Shaping an antibody against a YlxR domain-containing protein

The starting design is an antibody Fv set against a YlxR domain-containing protein from Bacillota. Every structure and outcome here is computed by a structure prediction model, and none is a laboratory measurement. Residues are numbered sequentially along each chain, not by an antibody numbering scheme.

Target: MKKPKKIPLRKCIGCSESKPKQELIRIVKNKDNEVFIDSTGKANGRGAYLCRNTKCFDSAIKHRAIQRALSQDVPKETVDELRRTLEDL

Starting design: VH: EVKLVESGGGLVKPGGSLKLSCAASGFIIRYFFMSWVRQTPEKRLEWVVSINPKGRTVYLDSVKGRFTVSRDNARNILYLQMTSLRSEDTAMYFCARTIVRGSRFFRTMDVWGAGTSVTVSS VL: DVLMTQTPLSLPVSLGDQASISCRSSQTVLEFRGHYSLDWFLQKPGQSPKLLIYKASSRESGVPDRFSGSGSGTDFTLKISRVEAEDLGVYYCFQPSESPSTFGGGTKLEIK

In silico complex, binder last:
């Protein structure tokens, strides 16, 4: 008899709390170096997880956690658009 | 596996009421835009209403004041309360999940339920 | 309201043919950074609609590469390079961004 499956946990790079993956939003970089929000967690690419709020996003930008996780700088225009998308979510 | 299952459809007389349910599994409904879309007997598709994660709703004008979308986040169910039904509301009603595709400007209905049938007839 | 007009209404084909379906909007669909908010759905007989193409040209996961979307402004096209039996059904274009969100009238792809 297989053990019950557990919901995978991921760490929010803004507040460092571990949460079920379903409660988080993923920021991803694809092979074309485009950075975007992946609301289902299924997009191909390198990614990092955040709580679904702008506070954790702003903290992760300020402390460069997003940039380190994606191994690139994120232009201000892209930061602003990601932030506005999170506000709608 | 992401899945949506609608229920609550049926036959009702003009002026009557029905409440549709959409049970969601494989995702947490409160984090997504959710929509109701209907298909008429002539096979036309018509968007009816959407609700966003913050609870903001937008309705097709012809159903405003008669239909109310709501969620039970604890049970992971989307509802459509329909009142003052008219023959023109006869349709298959689908529940759909809407996701953001990269930016807030691109929202798509990526998962649909199988639908529940509503017939409004004398 | 944004009116979405599809042509043809019915498209009889033989298996293996290329098929092309047109969708025209009454005003420019939402554009952001070179992408258009225009989706394509397929409804197979007895099934609910399923997403094929989003942002005018992006294939949804699991959609074969024989499906391609293109277009800009008000004119959009869905092409199927070689029609298979599983492709039969009604195709709908959809603009999700201008309220009310609106579908095209549908194009039925069927065997000659």
């Amino acid at each position: 008899m297989k053990k019950p499956k557990k919901i995978p946990l991921r760490k929010c790079i803004g507040c460092s709390e571990s949460k079920p993956k379903q409660e988080l939003i993923r920021i991803v970089k694809n092979k074309d170096n485009e950075v975007f929000i992946d609301s289902t967690g299924k997009a191909n690419g390198r990614g990092a997880y955040l709580c679904r709020n702008t506070k954790c996003f702003d903290s992760a930008i300020k402390h460069r956690a997003i940039q380190r996780a994606l191994s690139q700088d994120v232009p201000k225009e892209t930061v602003d658009e990601l932030r506005r998308t999170l506000e709608d979510l | 596996e992401v899945k949506l299952v609608e229920s609550g459809g049926g036959l009702v007389k003009p002026g009557g009421s029905l409440k549709l349910s959409c049970a969601a599994s494989g995702f947490i409904i409160r984090y997504f835009f959710m929509s109701w879309v209907r298909q008429t007997p002539e096979k036309r598709l018509e968007w009816v209403v959407s609700i966003n994660p913050k609870g903001r709703t937008v309705y097709l004008d012809s159903v405003k004041g008669r239909f109310t979308v709501s969620r039970d986040n604890a049970r992971n169910i989307l509802y459509l309360q329909m009142t003052s039904l008219r023959s023109e509301d006869t349709a298959m009603y689908f529940c759909a999940r809407t996701i953001v595709r990269g930016s807030r400007f691109f929202r798509t209905m990526d998962v649909w339920g199988a639908g529940t049938s509503v017939t409004v007839s004398s | 309201d944004v009116l979405m007009t599809q042509t043809p209404l019915s498209l009889p084909v033989s298996l293996g043919d290329q098929a092309s379906i047109s969708c025209r909007s009454s005003q420019t669909v939402l554009e952001f950074r070179g992408h258009y908010s225009l989706d394509w759905f397929l409804q197979k007989p007895g099934q609910s609609p399923k997403l094929l193409i989003y942002k005018a040209s992006s294939r949804e996961s699991g959609v074969p590469d024989r499906f391609s979307g293109s277009g800009s402004g008000t004119d959009f096209t869905l092409k199927i390079s070689r029609v298979e039996a599983e492709d039969l059904g009604v195709y709908y274009c959809f603009q999700p961004s201008e309220s009310p969100s609106t579908f095209g009238g549908g194009t039925k792809l069927e065997i000659k």

In heavy-chain CDR-H1, Ile28 rests against target Gln22, and Tyr31 against target Glu23 and Arg52. In CDR-H2, Pro53 meets target Leu89 and Lys54 hydrogen-bonds to the backbone of target Glu87. In CDR-H3, Ile99 touches target Thr40, while Arg104 and Arg107 form salt bridges with target Glu81 and Asp88, respectively. Light-chain Phe32 also lies against target Glu81. Each round is compared with the parent sequence, the best design so far.

What happens with isoleucine in place of heavy-chain Val100 and phenylalanine in place of Gly102, both in CDR-H3?

Prediction: The pair is predicted to improve binding and is carried forward. Both old residues only grazed the target. Ile100 sits against target Thr85 and Leu89, its backbone hydrogen-bonding to target Ser39, while Phe102 covers target strand residues Glu34 and Phe36. Extra buried nonpolar surface probably helps, though neither change is tested alone.

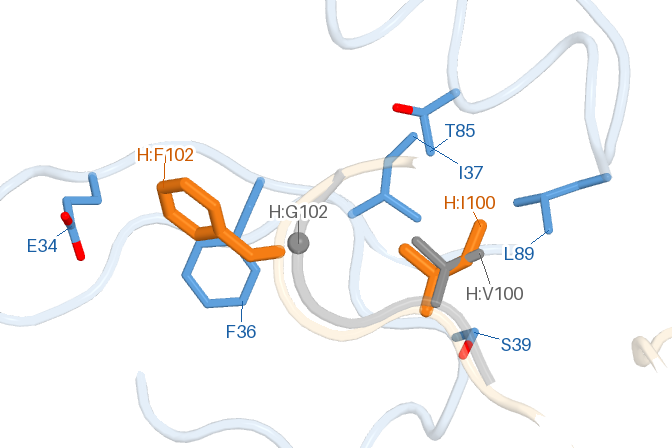
Heavy-chain Ile100 and Phe102 near target Glu34, Phe36, Ser39 and Leu89, with old side chains gray, new ones orange and target residues blue. Dashes in these pictures mark polar contacts in a single prediction; the text goes by what most predictions agree on, which may be fewer bonds.

How about leucine in place of heavy-chain Ile100, with asparagine in place of Phe102?

Prediction: The pair is predicted to be tolerated, with no real gain, so the parent sequence stays. Leu100 keeps target Leu89 but lets go of Thr85 and Ser39. Asn102 still touches target Phe36 and hydrogen-bonds to Glu34, which may offset the lost packing.

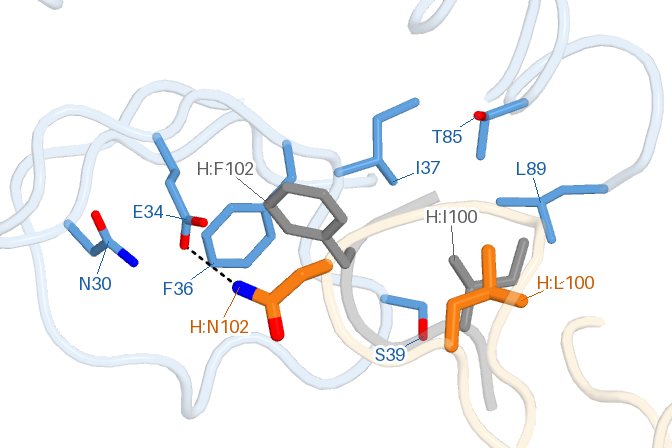
Heavy-chain Leu100 and Asn102 near target Glu34, Phe36 and Leu89.

What follows from phenylalanine in place of heavy-chain Ile99 and tyrosine in place of Phe102?

Prediction: The predicted effect is negative. Phe99 meets target Thr40 as isoleucine did. Tyr102 keeps the ring contacts and adds hydrogen bonds to target Glu34 and the Ile37 backbone, while light-chain Arg33 loses packing against target Thr78. The contacts do not clearly explain the decline.

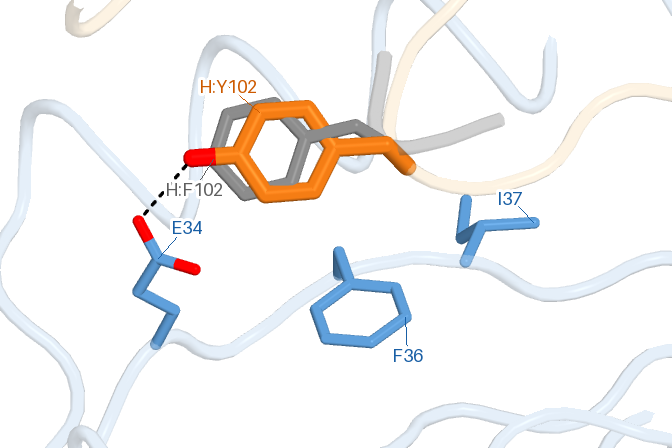
Heavy-chain Tyr102 near target Glu34, Phe36 and Ile37.

What of valine in place of heavy-chain Phe33, in CDR-H1, and tryptophan in place of Phe105, in CDR-H3?

Prediction: The predicted effect is neutral, and neither change is kept. Val33 gives up the ring's contact with target Asp88, and Trp105 merely brushes target Glu81, as phenylalanine did. Heavy-chain Arg104 gains a salt bridge to that aspartate, perhaps compensating.

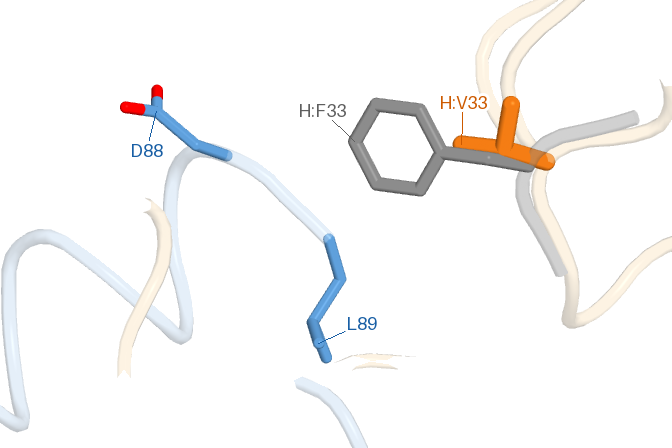
Heavy-chain Val33 with target Asp88 and Leu89.

How does the design fare with valine in place of heavy-chain Ile99 and aspartate in place of Thr108?

Prediction: These CDR-H3 changes are predicted to be advantageous and join the parent sequence. Val99 preserves the contact with target Thr40, and position 108 has no lasting contact before or after. Elsewhere, heavy-chain Phe33 reaches target Leu89 and light-chain His35 settles against target Glu34, so the benefit may come indirectly, from how the loop sits.

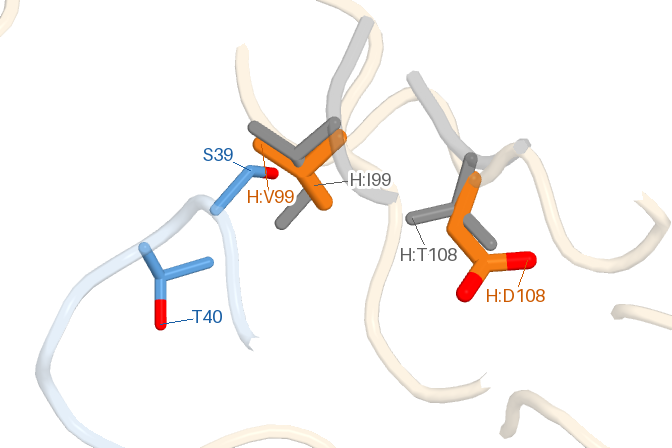
Heavy-chain Val99 and Asp108 with target Ser39 and Thr40.

What comes of tyrosine in place of heavy-chain Asn52, in CDR-H2, and serine in place of Phe102?

Prediction: Together they are predicted to impair binding. Tyr52 presses against target Asp88, which asparagine only skimmed, but heavy-chain Phe33 loses both that residue and target Leu89. Ser102 retains target Phe36 but not Glu34. Either crowding by the new ring or thinner coverage of the strand could be responsible.

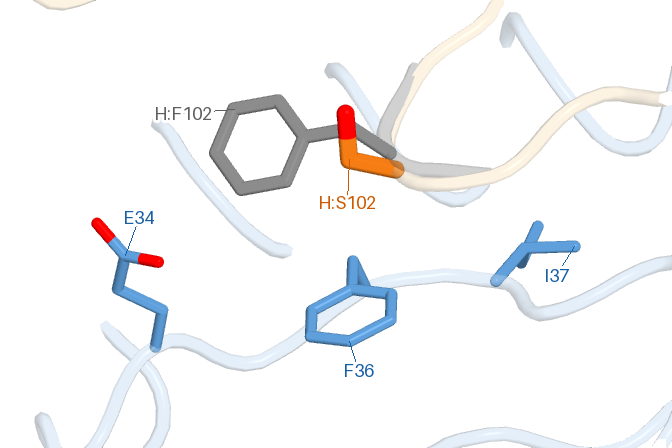
Heavy-chain Ser102 near target Glu34, Phe36 and Ile37.

What does tryptophan in place of heavy-chain Pro53 do?

Prediction: This single change is predicted to be damaging. Trp53 keeps proline's contact with target Leu89, hydrogen-bonds to its backbone and reaches target Arg52. However, heavy-chain Lys54 loses its own bond to that backbone, and Phe33 leaves target Asp88. Compact, rigid proline may position its neighbors better.

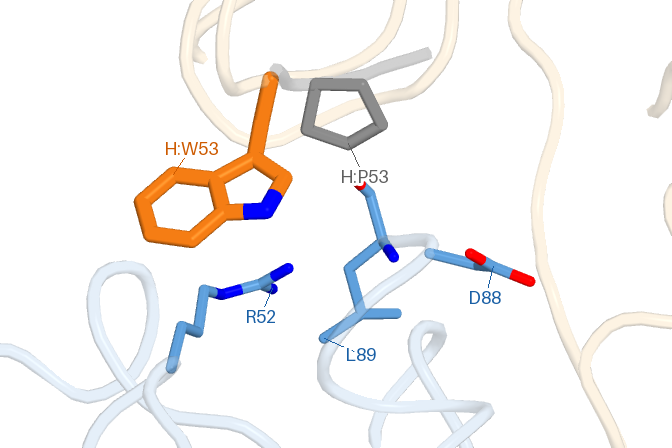
Heavy-chain Trp53 near target Arg52, Asp88 and Leu89.

What about proline in place of heavy-chain Ser103 and glycine in place of Arg104?

Prediction: The predicted effect is strongly negative. Pro103, like serine, hardly reaches the target helix. Gly104 keeps the backbone hydrogen bond to target Thr85 but loses the salt bridge to Glu81 and the packing along Arg84 and Thr85. Those losses apparently outweigh any relief from separating two positive arginines, although proline may also distort the loop.

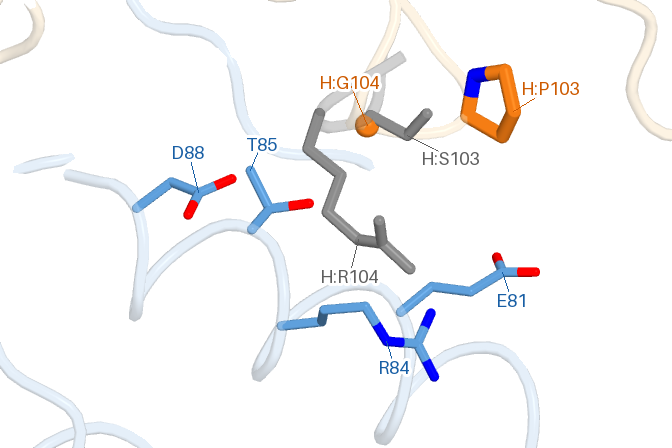
Heavy-chain Pro103 and Gly104 near target Glu81, Arg84 and Thr85.

And leucine in place of heavy-chain Ser103?

Prediction: Leucine is predicted to improve binding and enters the parent sequence. Where serine only brushed the helix, Leu103 nestles against target Glu81 and Leu82. Heavy-chain Ile100 also gains target Ile37, though Phe102 slips off target Glu34. The likely reason is that leucine fills a nonpolar space that serine left open.

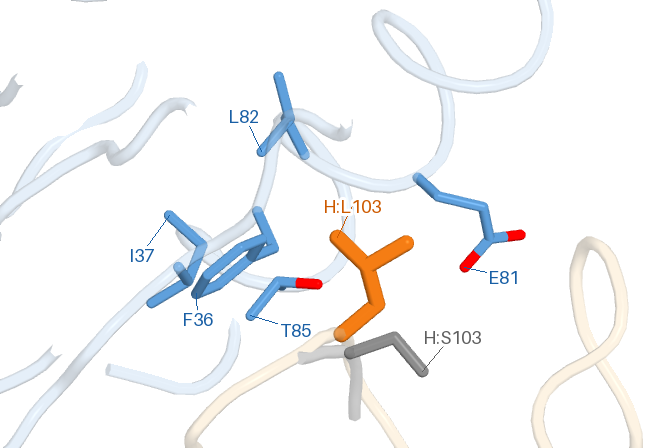
Heavy-chain Leu103 near target Phe36, Glu81 and Leu82.

What is the effect of tryptophan in place of heavy-chain Tyr31 and tyrosine in place of Arg56, in CDR-H2?

Prediction: The pair is predicted to impair binding. Tyr31 spanned target Gln22, Glu23 and Arg52, whereas Trp31 holds only Arg52. Tyr56 drifts free of the target, forfeiting arginine's salt bridge to Asp88. Either loss could matter.

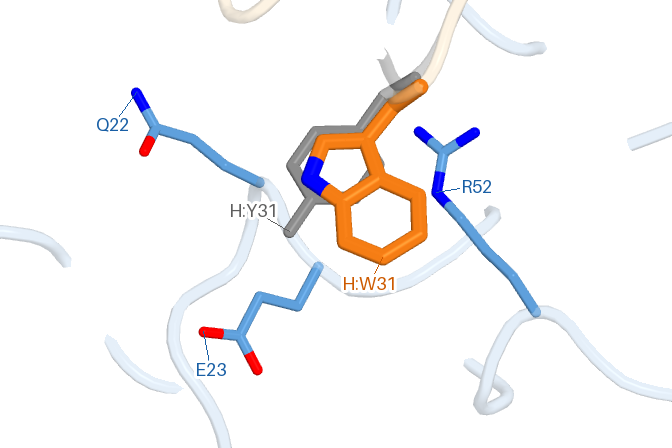
Heavy-chain Trp31 with target Gln22, Glu23 and Arg52.

How do isoleucine in place of heavy-chain Tyr31 and valine in place of Phe33 turn out?

Prediction: They are predicted to be damaging. Ile31 keeps target Arg52 but loses Gln22 and Glu23, and Val33 releases target Asp88 and Leu89. Since Val33 was tolerated in another pairing, suspicion falls more on position 31, where isoleucine lacks tyrosine's reach.

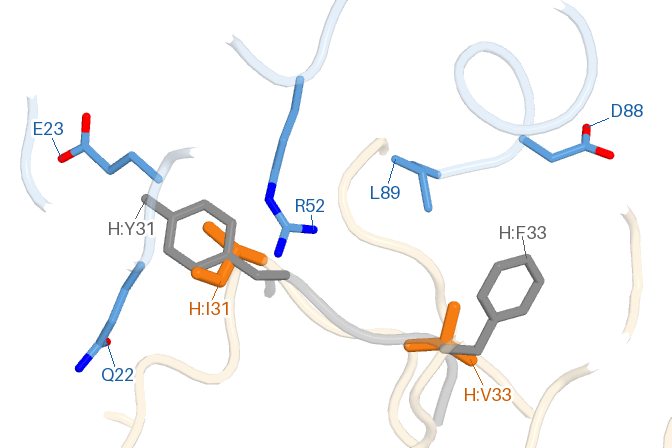
Heavy-chain Ile31 and Val33 with target Gln22, Glu23, Arg52 and Asp88.

What results from leucine in place of heavy-chain Arg101 and threonine in place of Leu103?

Prediction: Binding is predicted to be severely impaired. Arg101 lay against target Thr40, but Leu101 moves to Phe36 and the Ile37 backbone. Thr103 hydrogen-bonds to target Glu81 and Thr85 while abandoning Leu82. The binder shifts, and the new polar bonds seem a poor exchange for the old fit.

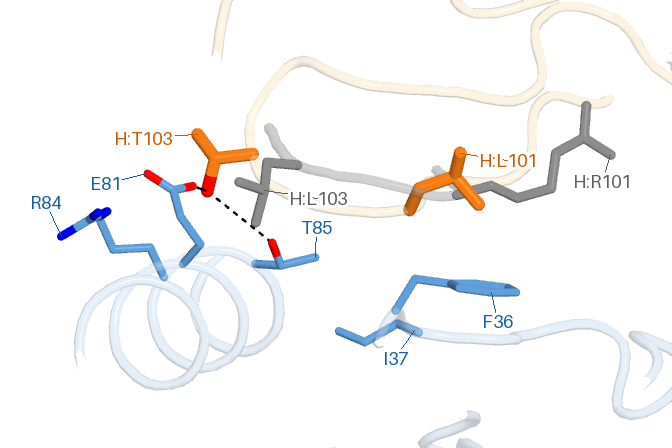
Heavy-chain Leu101 and Thr103 near target Phe36, Ile37, Glu81 and Thr85, with the old binder laid onto the new pose.

What happens with tyrosine in place of heavy-chain Asp110, near the base of CDR-H3?

Prediction: The change is predicted to be highly damaging. Asp110 only grazed target Thr40, yet with tyrosine the binder can no longer be placed reliably. Direct contacts do not explain this. The aspartate may support the loop's shape, or the ring may be too bulky.

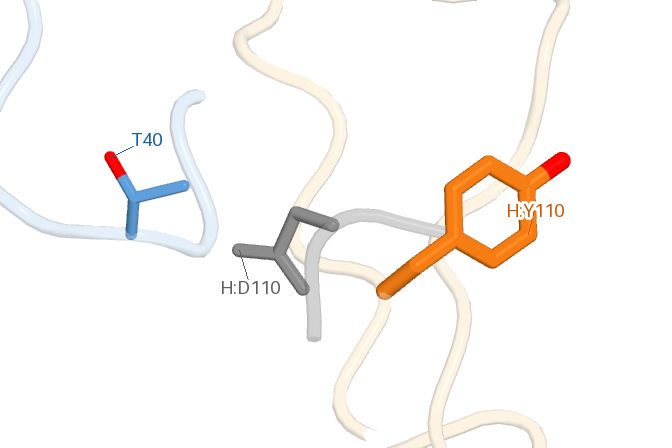
Tyrosine in place of heavy-chain Asp110, with target Thr40.

What about tyrosine in place of heavy-chain Arg101, with asparagine in place of Phe102?

Prediction: The predicted effect is sharply negative. Tyr101 leaves target Thr40 for Phe36. Asn102 loses phenylalanine's hold on target Phe36 and the Ile37 backbone, and heavy-chain Ile100 loses its bonds to target Ser39. The loop appears to slip along the strand. Asn102 was tolerated earlier, which casts more suspicion on position 101.

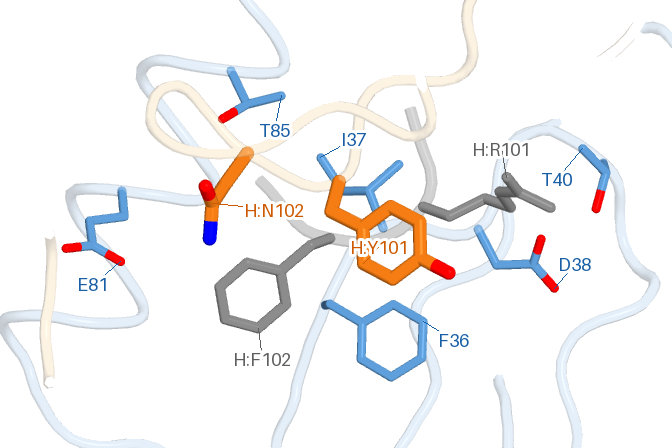
Heavy-chain Tyr101 and Asn102 near target Phe36, Ile37, Thr40 and Thr85.

What does phenylalanine in place of heavy-chain Tyr31 do alongside tyrosine in place of Arg101?

Prediction: This pair is predicted to impair binding greatly. Phe31 keeps target Gln22, Glu23 and Arg52, and Tyr101 keeps target Thr40, so the contacts offer no explanation. Every replacement of Arg101 has accompanied a large drop, suggesting that its charge or flexibility matters, though it is never changed alone.

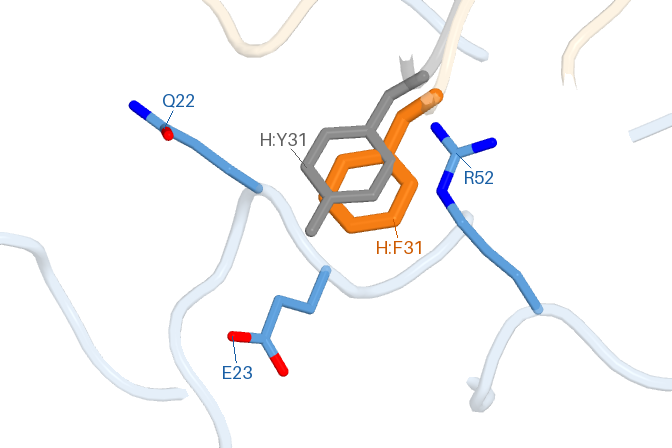
Heavy-chain Phe31 near target Gln22, Glu23 and Arg52.

What follows from lysine in place of heavy-chain Phe33 and valine in place of Thr98, in CDR-H3?

Prediction: The predicted effect is positive, and both are kept. Lys33 gives up the ring's contacts with target Asp88 and Leu89, and position 98 stays clear of the target. Meanwhile heavy-chain Phe32 gains target Ser39, and Arg107 hydrogen-bonds to the backbone of target Asp88. Lysine may suit the acidic surroundings, or valine may reseat the loop, but the contacts do not decide it.

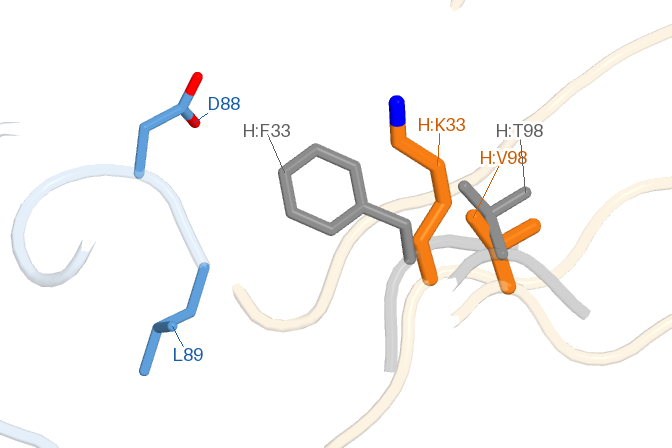
Heavy-chain Lys33 and Val98 with target Asp88 and Leu89.

This is the best design overall, with a confidently modelled interface and binding predicted to be far better than at the start. It carries heavy-chain Lys33, Val98, Val99, Ile100, Phe102, Leu103 and Asp108.

Final design: VH: EVKLVESGGGLVKPGGSLKLSCAASGFIIRYFKMSWVRQTPEKRLEWVVSINPKGRTVYLDSVKGRFTVSRDNARNILYLQMTSLRSEDTAMYFCARVVIRFLRFFRDMDVWGAGTSVTVSS VL: DVLMTQTPLSLPVSLGDQASISCRSSQTVLEFRGHYSLDWFLQKPGQSPKLLIYKASSRESGVPDRFSGSGSGTDFTLKISRVEAEDLGVYYCFQPSESPSTFGGGTKLEIK

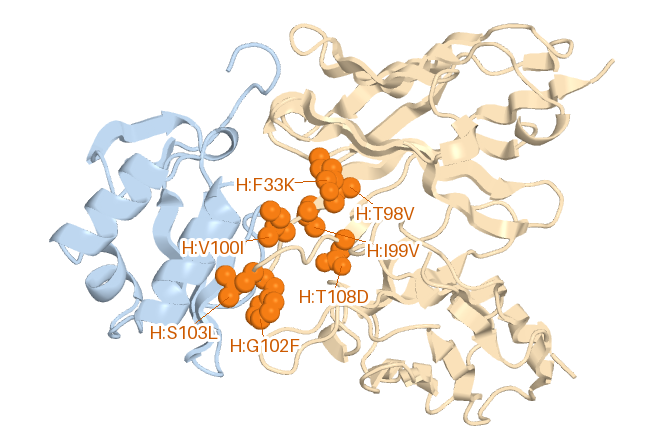
The whole final complex, with the target pale blue, the binder pale orange and side chains that differ from the start as orange spheres.

The predictions favor a heavy-chain CDR-H3 that lays nonpolar side chains across the target's strand and helix. Ile100 meets target Ile37 and Leu89, Phe102 covers target Phe36, and Leu103, the only gain isolated by a single change, reaches target Phe36, Glu81 and Leu82. Backbone hydrogen bonds to target Ile37, Ser39 and Thr85 accompany this packing. Beside target Thr40, the predictions favor a small branched residue at heavy-chain 99 and arginine at 101, with another arginine at 104 to pair with target Glu81.

Around that core, they favor heavy-chain Tyr31 across target Gln22, Glu23 and Arg52, and compact Pro53 against target Leu89, while position 33 needs no ring. They disfavor tryptophan at heavy-chain 53, tyrosine at 110, and combinations that remove Arg101 or Arg104 or trade Leu103 for a small polar residue, even when new hydrogen bonds appear.